# Nanobody design review: RNA 2',3'-cyclic phosphodiesterase

The target was an RNA 2',3'-cyclic phosphodiesterase from an unclassified Marinobacter, possibly one domain of it.

Target sequence: MRLFIGLALPAEIKQQVLATQHRCSGARWQNANQLHLTLNFIGQVAEDQAPALCNLVSDFSFTPFSLQLAGAGRFGSHALWLGVVPEEPVIQLYLALRHRLEAQGWPTERRRFRPHITVARLGRDSDCSHYLEVQREFRSVLFGVHQVALFASTQGPQGSQYEVIARSEEPMPPF

Starting nanobody: QVQLVESGGGLVQPGRSLRLSCAASGYNIGNHLVAWYRQAPGKQRELVASILTPSYTVYADSVKGRFTISRDNGKNTVYLQMNSLKPEDTAVYYCNVALYDYWGQGTQVTVSS

A model of the two together, with the target as the first chain:
Amino acid sequence: MRLFIGLALPAEIKQQVLATQHRCSGARWQNANQLHLTLNFIGQVAEDQAPALCNLVSDFSFTPFSLQLAGAGRFGSHALWLGVVPEEPVIQLYLALRHRLEAQGWPTERRRFRPHITVARLGRDSDCSHYLEVQREFRSVLFGVHQVALFASTQGPQGSQYEVIARSEEPMPPF
Amino acid sequence: QVQLVESGGGLVQPGRSLRLSCAASGYNIGNHLVAWYRQAPGKQRELVASILTPSYTVYADSVKGRFTISRDNGKNTVYLQMNSLKPEDTAVYYCNVALYDYWGQGTQVTVSS
Repeated sequence: MRLFIGLALPAEIKQQVLATQHRCSGARWQNANQLHLTLNFIGQVAEDQAPALCNLVSDFSFTPFSLQLAGAGRFGSHALWLGVVPEEPVIQLYLALRHRLEAQGWPTERRRFRPHITVARLGRDSDCSHYLEVQREFRSVLFGVHQVALFASTQGPQGSQYEVIARSEEPMPPF
Repeated sequence: QVQLVESGGGLVQPGRSLRLSCAASGYNIGNHLVAWYRQAPGKQRELVASILTPSYTVYADSVKGRFTISRDNGKNTVYLQMNSLKPEDTAVYYCNVALYDYWGQGTQVTVSS
């Protein structure tokens, strides 16, 4: 099973992201079911080891925080993305989960974590300069981050397909 | 400038206890994820414990029930209480502030008869 930990987005936020989409030659736009924020990539996991990761995620809890999608960028010729603010709570969430993975002996990524929402996959001939100009000042409404999820990834005719196979505990409201 | 200074290491007999301290200066670490790592000769550095809040701690299986991580934000310091020490706990212990990837110089712990 190909697994990662991430944030599912509220439906209203997904609609605001989809509304930014406009013609960008060579780009393959993500659909609503593909939009997410990846925290910890795990990779290929044997089916008999997946329950341990499900338990790790299900037993995880954190103090909820507010987030906003903000700005646009690209990673080379691979991906077009929207950023988030503030980044620090998301990075701390990633690091807390990384420590849990390390404590159970899971291999973890060493690359710098850059919180983002991939909105399109790019080819070498993609031209997204207009999108980047228009969406430089993009801001979503504020939304709450209350849970992390364990996603299973499969390949389908329209690209990657994602299924949530575990969710963290929902905290009691602090108010 | 942020500095992390570990202290409290030493040579002890098996079954004894040590308390490591990681004192931070130049930055308030009170709301940050702080970890202890260790590295034994010829081995990769491994996570020992981490803390965000008193109720939000992580321990490696090899130290669970023997080691306790804690923090005193008034002193800008994180502690590792190491009980029932074993020869396999022999390593250099490093303090790490995860968000900025800041490391101390480490403190040697040696558990030997």

The site centered on the target's helix spanning E88 to A103, with loop residue F60 alongside. Numbering is sequential along each chain, not by an antibody scheme. All structures and outcomes here were model predictions, and experiments might show otherwise.

## Trial 1

Swapped into the starting design, H32->L/S55->R was predicted to boost binding greatly. In CDR1, H32 had grazed target E88 and Q92, while leucine grazed only Q92. In CDR2, arginine brushed target S61, where serine had no steady contact. Binder Y37 switched its hydrogen bond from target E102 to H99. Neither substitution could be credited alone, and both were carried forward.

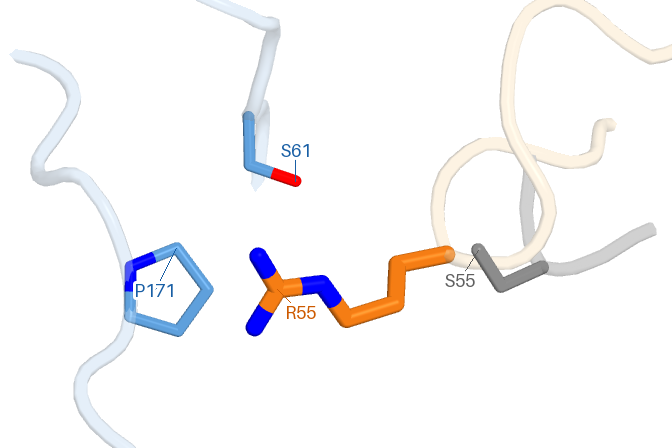
S55->R near target S61 and P171, with the old side chain gray, the new one orange and target residues blue. Dashes in these pictures mark polar contacts in a single prediction; the text follows the consensus of the predictions, so the two can differ.

## Trial 2

Carrying R55->T, the binder formed a much weaker predicted interaction than the best design so far. Threonine lost the light touch on target S61. So small a contact hardly explained the drop, though arginine's reach or charge may have mattered.

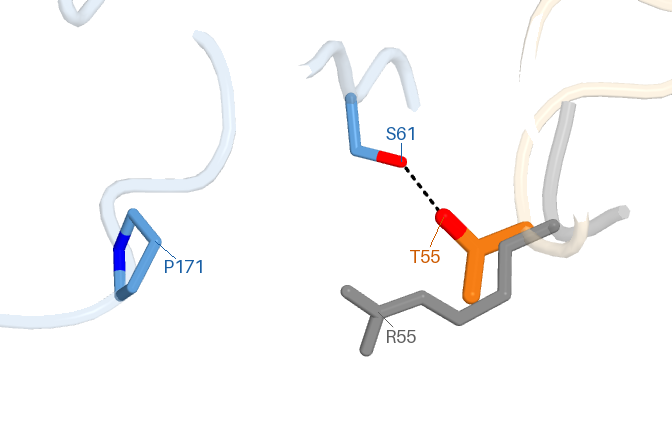
R55->T near target S61 and P171.

## Trial 3

Predicted binding under L99->W was severely impaired. This CDR3 leucine had nestled against target E88, I91 and Q92, whereas the variant could not be placed confidently. The indole ring was probably too bulky for that spot.

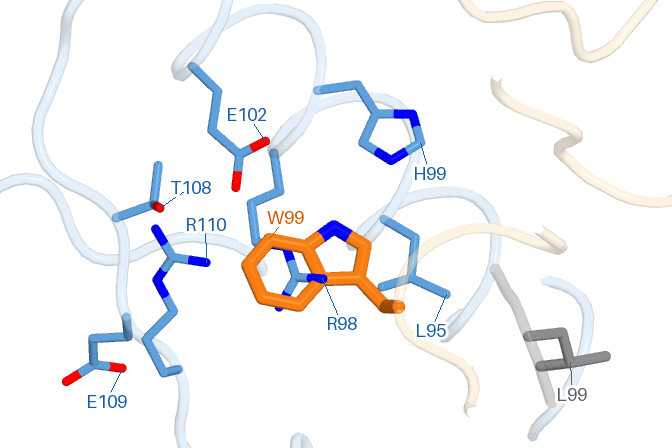
L99->W overlaid on the earlier pose, with target L95, H99, E102 and R110.

## Trial 4

Introduced into the best design so far, N31->F/L32->G/Y56->V sharply reduced predicted binding, leaving no reliable pose. Binder N31 had made a backbone hydrogen bond to target Q92, which L32 grazed. Binder Y56 had lain against target F60, A96 and R100. Glycine may have loosened CDR1, but no single cause was isolated.

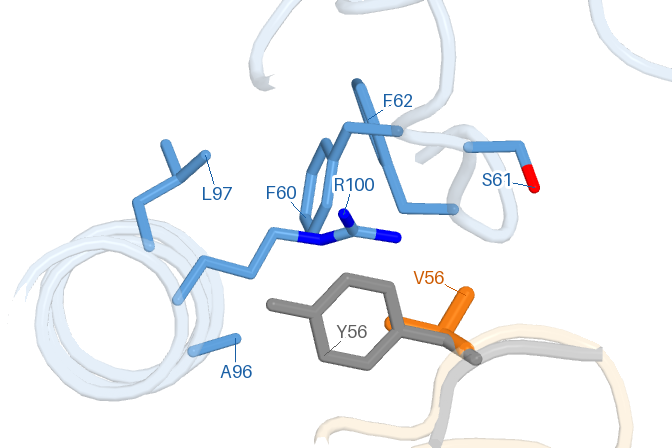
Y56->V with target F60, A96 and R100.

## Trial 5

With L52->D/Y59->D, the modelled interaction was far weaker, and its geometry uncertain. In CDR2, L52 had skimmed target Q92 and A96, and Y59 had skimmed target A103. Carboxylates are costly to desolvate, which may have hurt beside these uncharged residues.

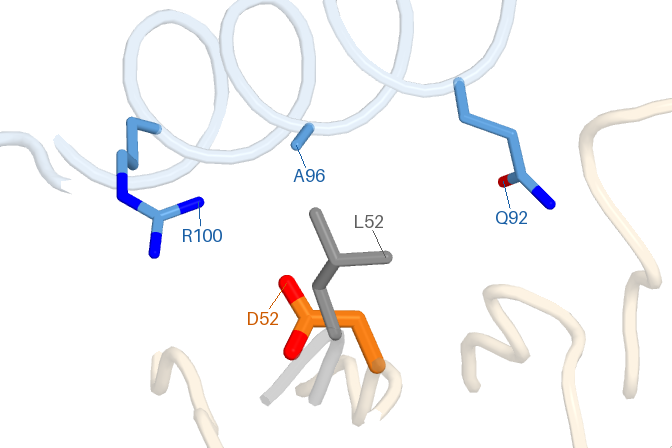
L52->D with target Q92, A96 and R100.

## Trial 6

Binding under A35->F/Y59->R/L99->Y was predicted to be much poorer, with no dependable pose. Binder A35 and Y59 had only brushed target H99 and A103, respectively. Tyrosine at binder position 99 may have crowded the helix, as suspected for tryptophan, though the other substitutions could also have contributed.

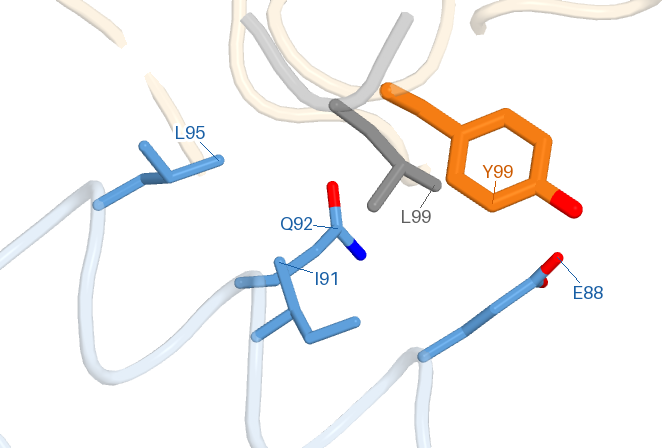
L99->Y overlaid on the earlier pose, with target E88, I91, Q92 and L95.

## Trial 7

Placed in the best design so far, R55->S/Y59->W heavily impaired predicted binding, and the model settled on no convincing arrangement. The original residues had only grazed target S61 and A103. Losing arginine had been costly in trial 2, so tryptophan was not necessarily responsible.

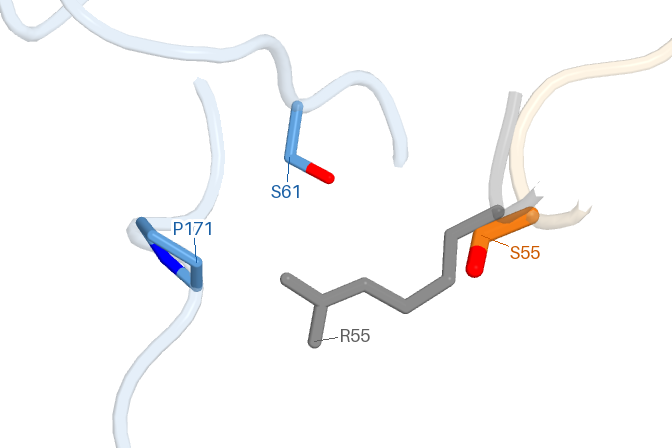
R55->S near target S61 and P171.

## Trial 8

Carrying R55->S/Y59->V/Y100->N, the binder was expected to interact far more weakly, and could not be positioned reliably. Besides giving up arginine, it lost the CDR3 tyrosine that had hydrogen-bonded to target E88. The shorter asparagine might not span that distance.

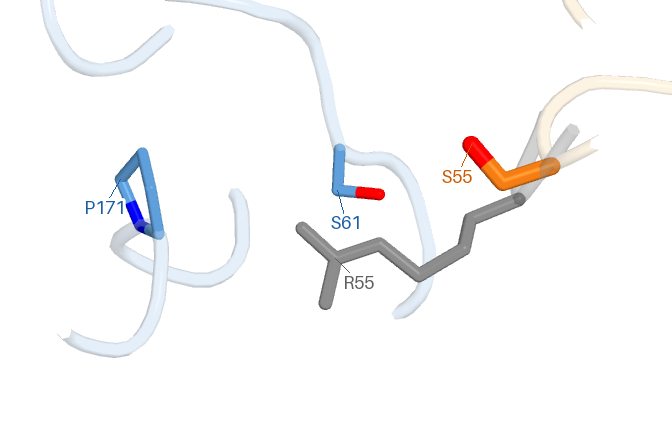
R55->S with target S61 and P171.

## Trial 9

Predicted binding under L32->Y/S50->A/L99->N was strongly impaired, without a trustworthy pose. Alanine lacked the hydroxyl with which binder S50 had hydrogen-bonded to target H99, and asparagine put a polar amide where leucine had covered target I91. Either could have hurt, as could the larger residue at binder position 32.

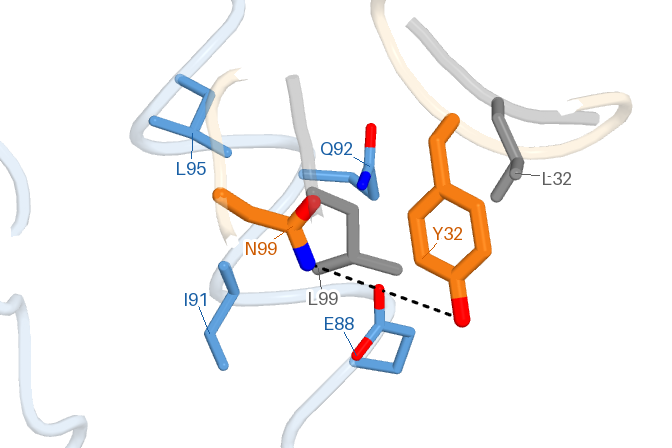
L99->N and L32->Y with target E88, I91, Q92 and L95.

## Trial 10

Swapped into the best design so far, Y56->T greatly boosted predicted binding. Tyrosine had contacted target F60, A96 and R100 and hydrogen-bonded to the A96 backbone. Threonine kept F60 and bonded to the backbone of target S61 instead. A compact hydroxyl side chain apparently suited this loop better than a ring reaching toward the helix. The substitution was carried forward.

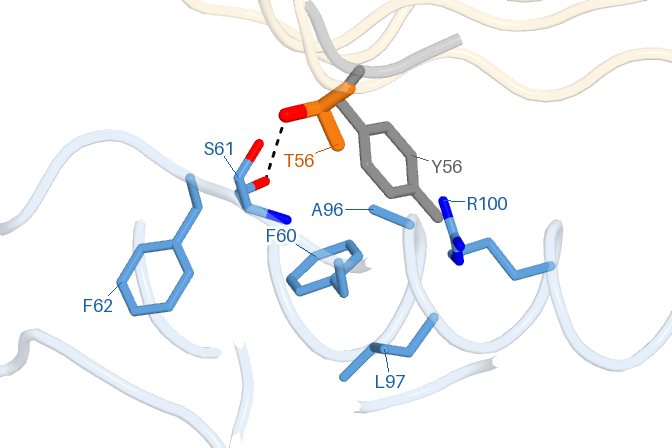
Y56->T with target F60, S61, A96 and R100.

## Trial 11

Bearing T56->I/V58->M, the binder formed a much weaker computed interaction. Isoleucine spread across target F60, S61 and F62 but lost the hydrogen bond to the S61 backbone. Methionine added target A103 to valine's contacts with H99 and R100, and binder T57 gained a backbone hydrogen bond to R100. The added contacts may not have repaid the missing hydroxyl, although methionine's effect was not separated.

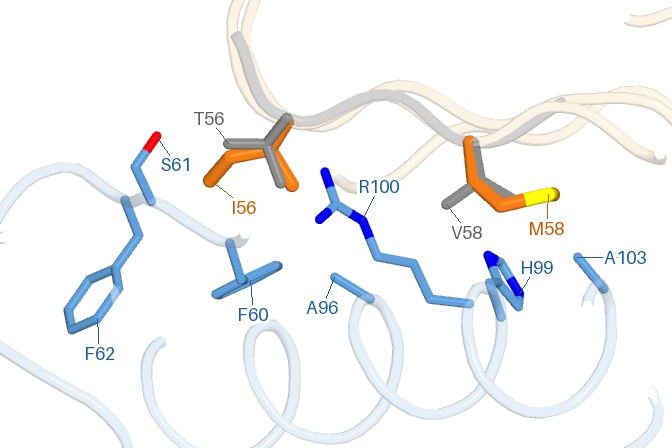
T56->I and V58->M with target F60, S61, F62, H99, R100 and A103.

## Trial 12

Predicted binding under T57->I was essentially preserved. This CDR2 position lost its faint contact with target R100 and seemed to contribute little directly. Elsewhere, small shifts may have balanced out: binder L52 settled against target Q92 as L99 withdrew, while binder Y37 and R55 gained hydrogen bonds to target E102 and S61, respectively. The substitution was not adopted here.

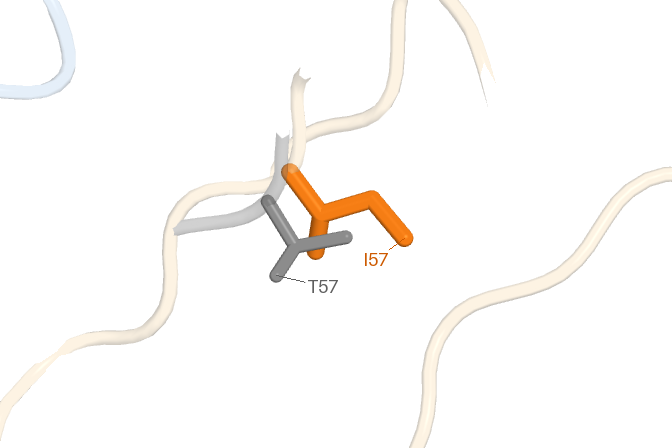
T57->I, with no target residue close enough to draw.

## Trial 13

Added to the best design so far, L33->T/Y59->R/L99->K markedly impaired predicted binding. Binder L33 had covered target L95, A96 and H99, whereas threonine merely grazed Q92 and H99. Lysine traded leucine's packing for a salt bridge to target E88, and arginine still just brushed target A103. The pose shifted, pulling binder T56 off target F60 and S61. The salt bridge apparently could not offset these losses.

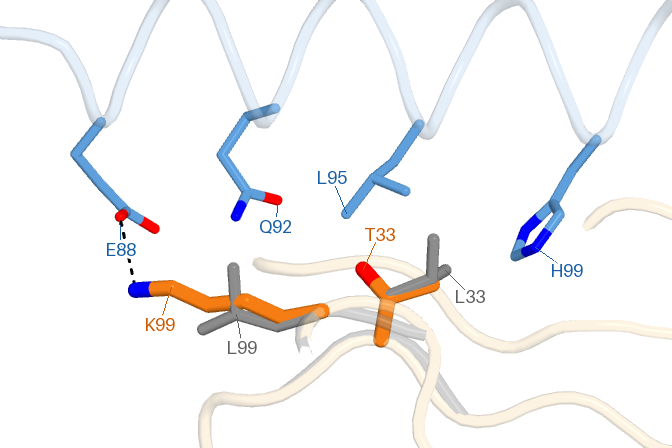
L33->T and L99->K with target E88, Q92, L95 and H99, the old binder overlaid on the new pose.

## Trial 14

Carrying T53->S/T57->I/L99->I, the binder formed a stronger predicted interaction than the best design so far. Serine grazed target T63 as threonine had, and binder I57 made no steady contact. Binder I99 kept target E88, I91 and Q92 and added L95, while binder L52 and R55 came to rest against target Q92 and P171, respectively. Because T57->I alone had been neutral, a closer fit at position 99 was a plausible but unproven explanation. All three were carried forward.

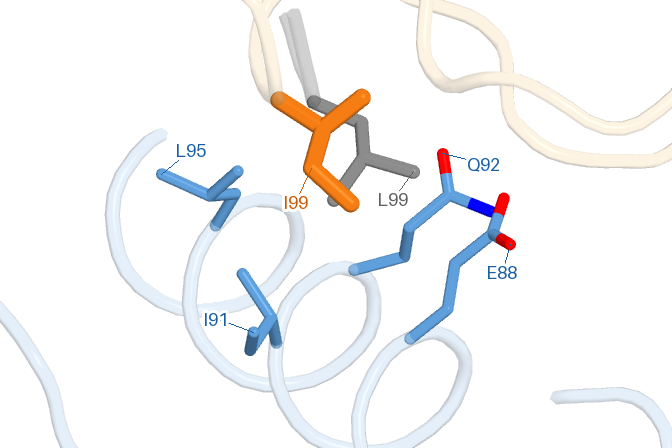
L99->I with target E88, I91, Q92 and L95.

## Trial 15

Predicted binding under L32->I/I99->H was impaired. Binder I32 pressed more closely against target Q92. Histidine hydrogen-bonded to target E88 and retained I91 and L95, but lost Q92. Binder N31 also lost its backbone hydrogen bond to Q92, and binder R55 left target P171. The pair seemed to disturb more than the new bond supplied.

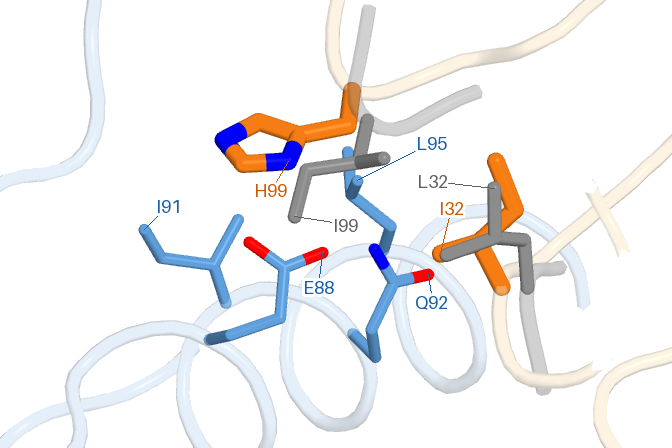
I99->H and L32->I with target E88, I91, Q92 and L95.

## Trial 16

Swapped into the best design so far, L33->R/R55->N drastically lowered predicted binding, and no credible pose emerged. Arginine brought a long, charged side chain to where leucine had covered target L95, A96 and H99, probably a poor match. Asparagine replaced the arginine that had lain against target P171, so the blame could not be divided.

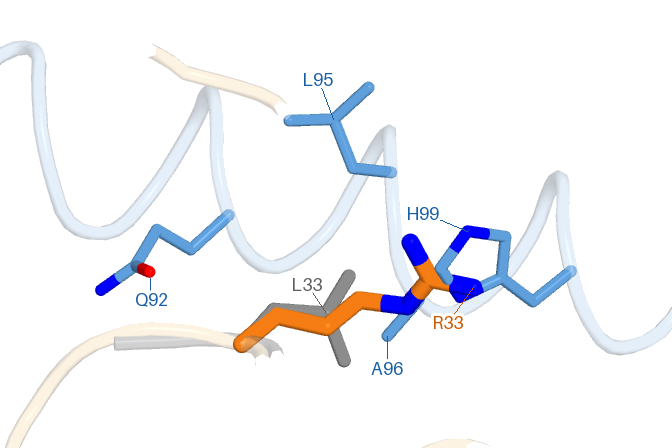
L33->R overlaid on the earlier pose, with target Q92, L95, A96 and H99.

## Trial 17

With S53->T/R55->S/T56->Y, the modelled interaction was far weaker. Binder positions 53 and 55 lost their contacts with target T63 and P171, respectively. Tyrosine kept target F60 but hydrogen-bonded to the backbone of A96 instead of S61. The result agreed with the single substitutions in trials 2 and 10.

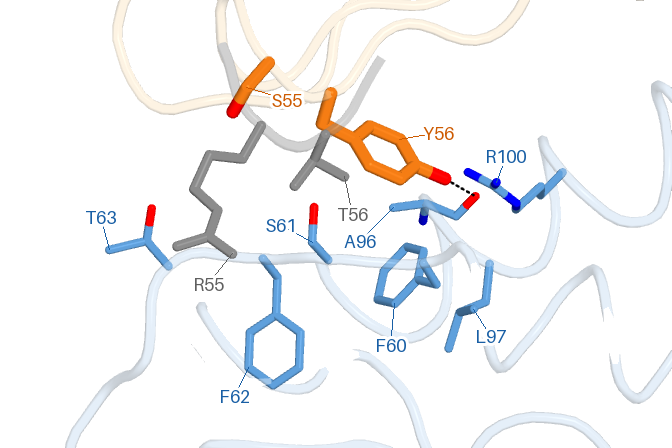
T56->Y and R55->S with target F60, S61, T63 and A96.

## What the predictions favored

The best design overall came from trial 14 and carried H32->L/T53->S/S55->R/Y56->T/T57->I/L99->I. It had a confidently modelled interface and was predicted to bind far better than the start.

Final nanobody: QVQLVESGGGLVQPGRSLRLSCAASGYNIGNLLVAWYRQAPGKQRELVASILSPRTIVYADSVKGRFTISRDNGKNTVYLQMNSLKPEDTAVYYCNVAIYDYWGQGTQVTVSS

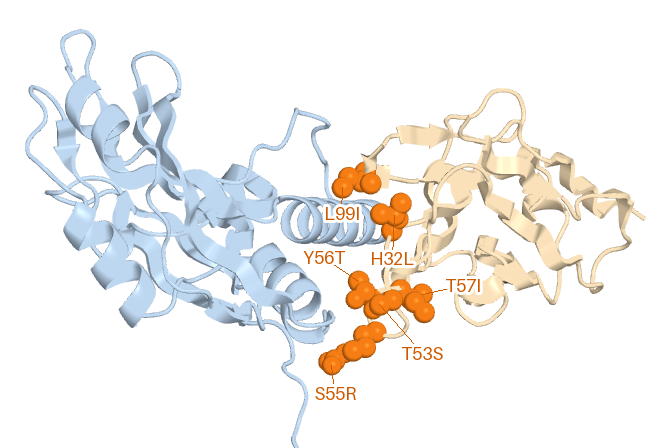
The final complex, with the target pale blue, the binder pale orange and side chains differing from the start as orange spheres.

Along the helix, the predictions favored aliphatic side chains: binder L33 over target L95, A96 and H99, and binder I99 against target E88, I91, Q92 and L95. Binder L47, L52, V58 and A98 extended that packing. Hydrogen bonds ran from the binder's N31 and L33 backbones to target Q92, and from its Y37 and S50 hydroxyls to target H99.

At the neighboring loops, single substitutions supported threonine over tyrosine at binder position 56, against target F60 and the S61 backbone, and arginine over threonine at 55, which ended up beside target P171. Binder position 57 accepted threonine or isoleucine.

The predictions argued against replacing binder R55 with a short polar residue, and against tryptophan at 99. They also disfavored polar or charged residues at binder positions 33 and 99, and the loss of the hydroxyl at 56, though that evidence came only from combined substitutions.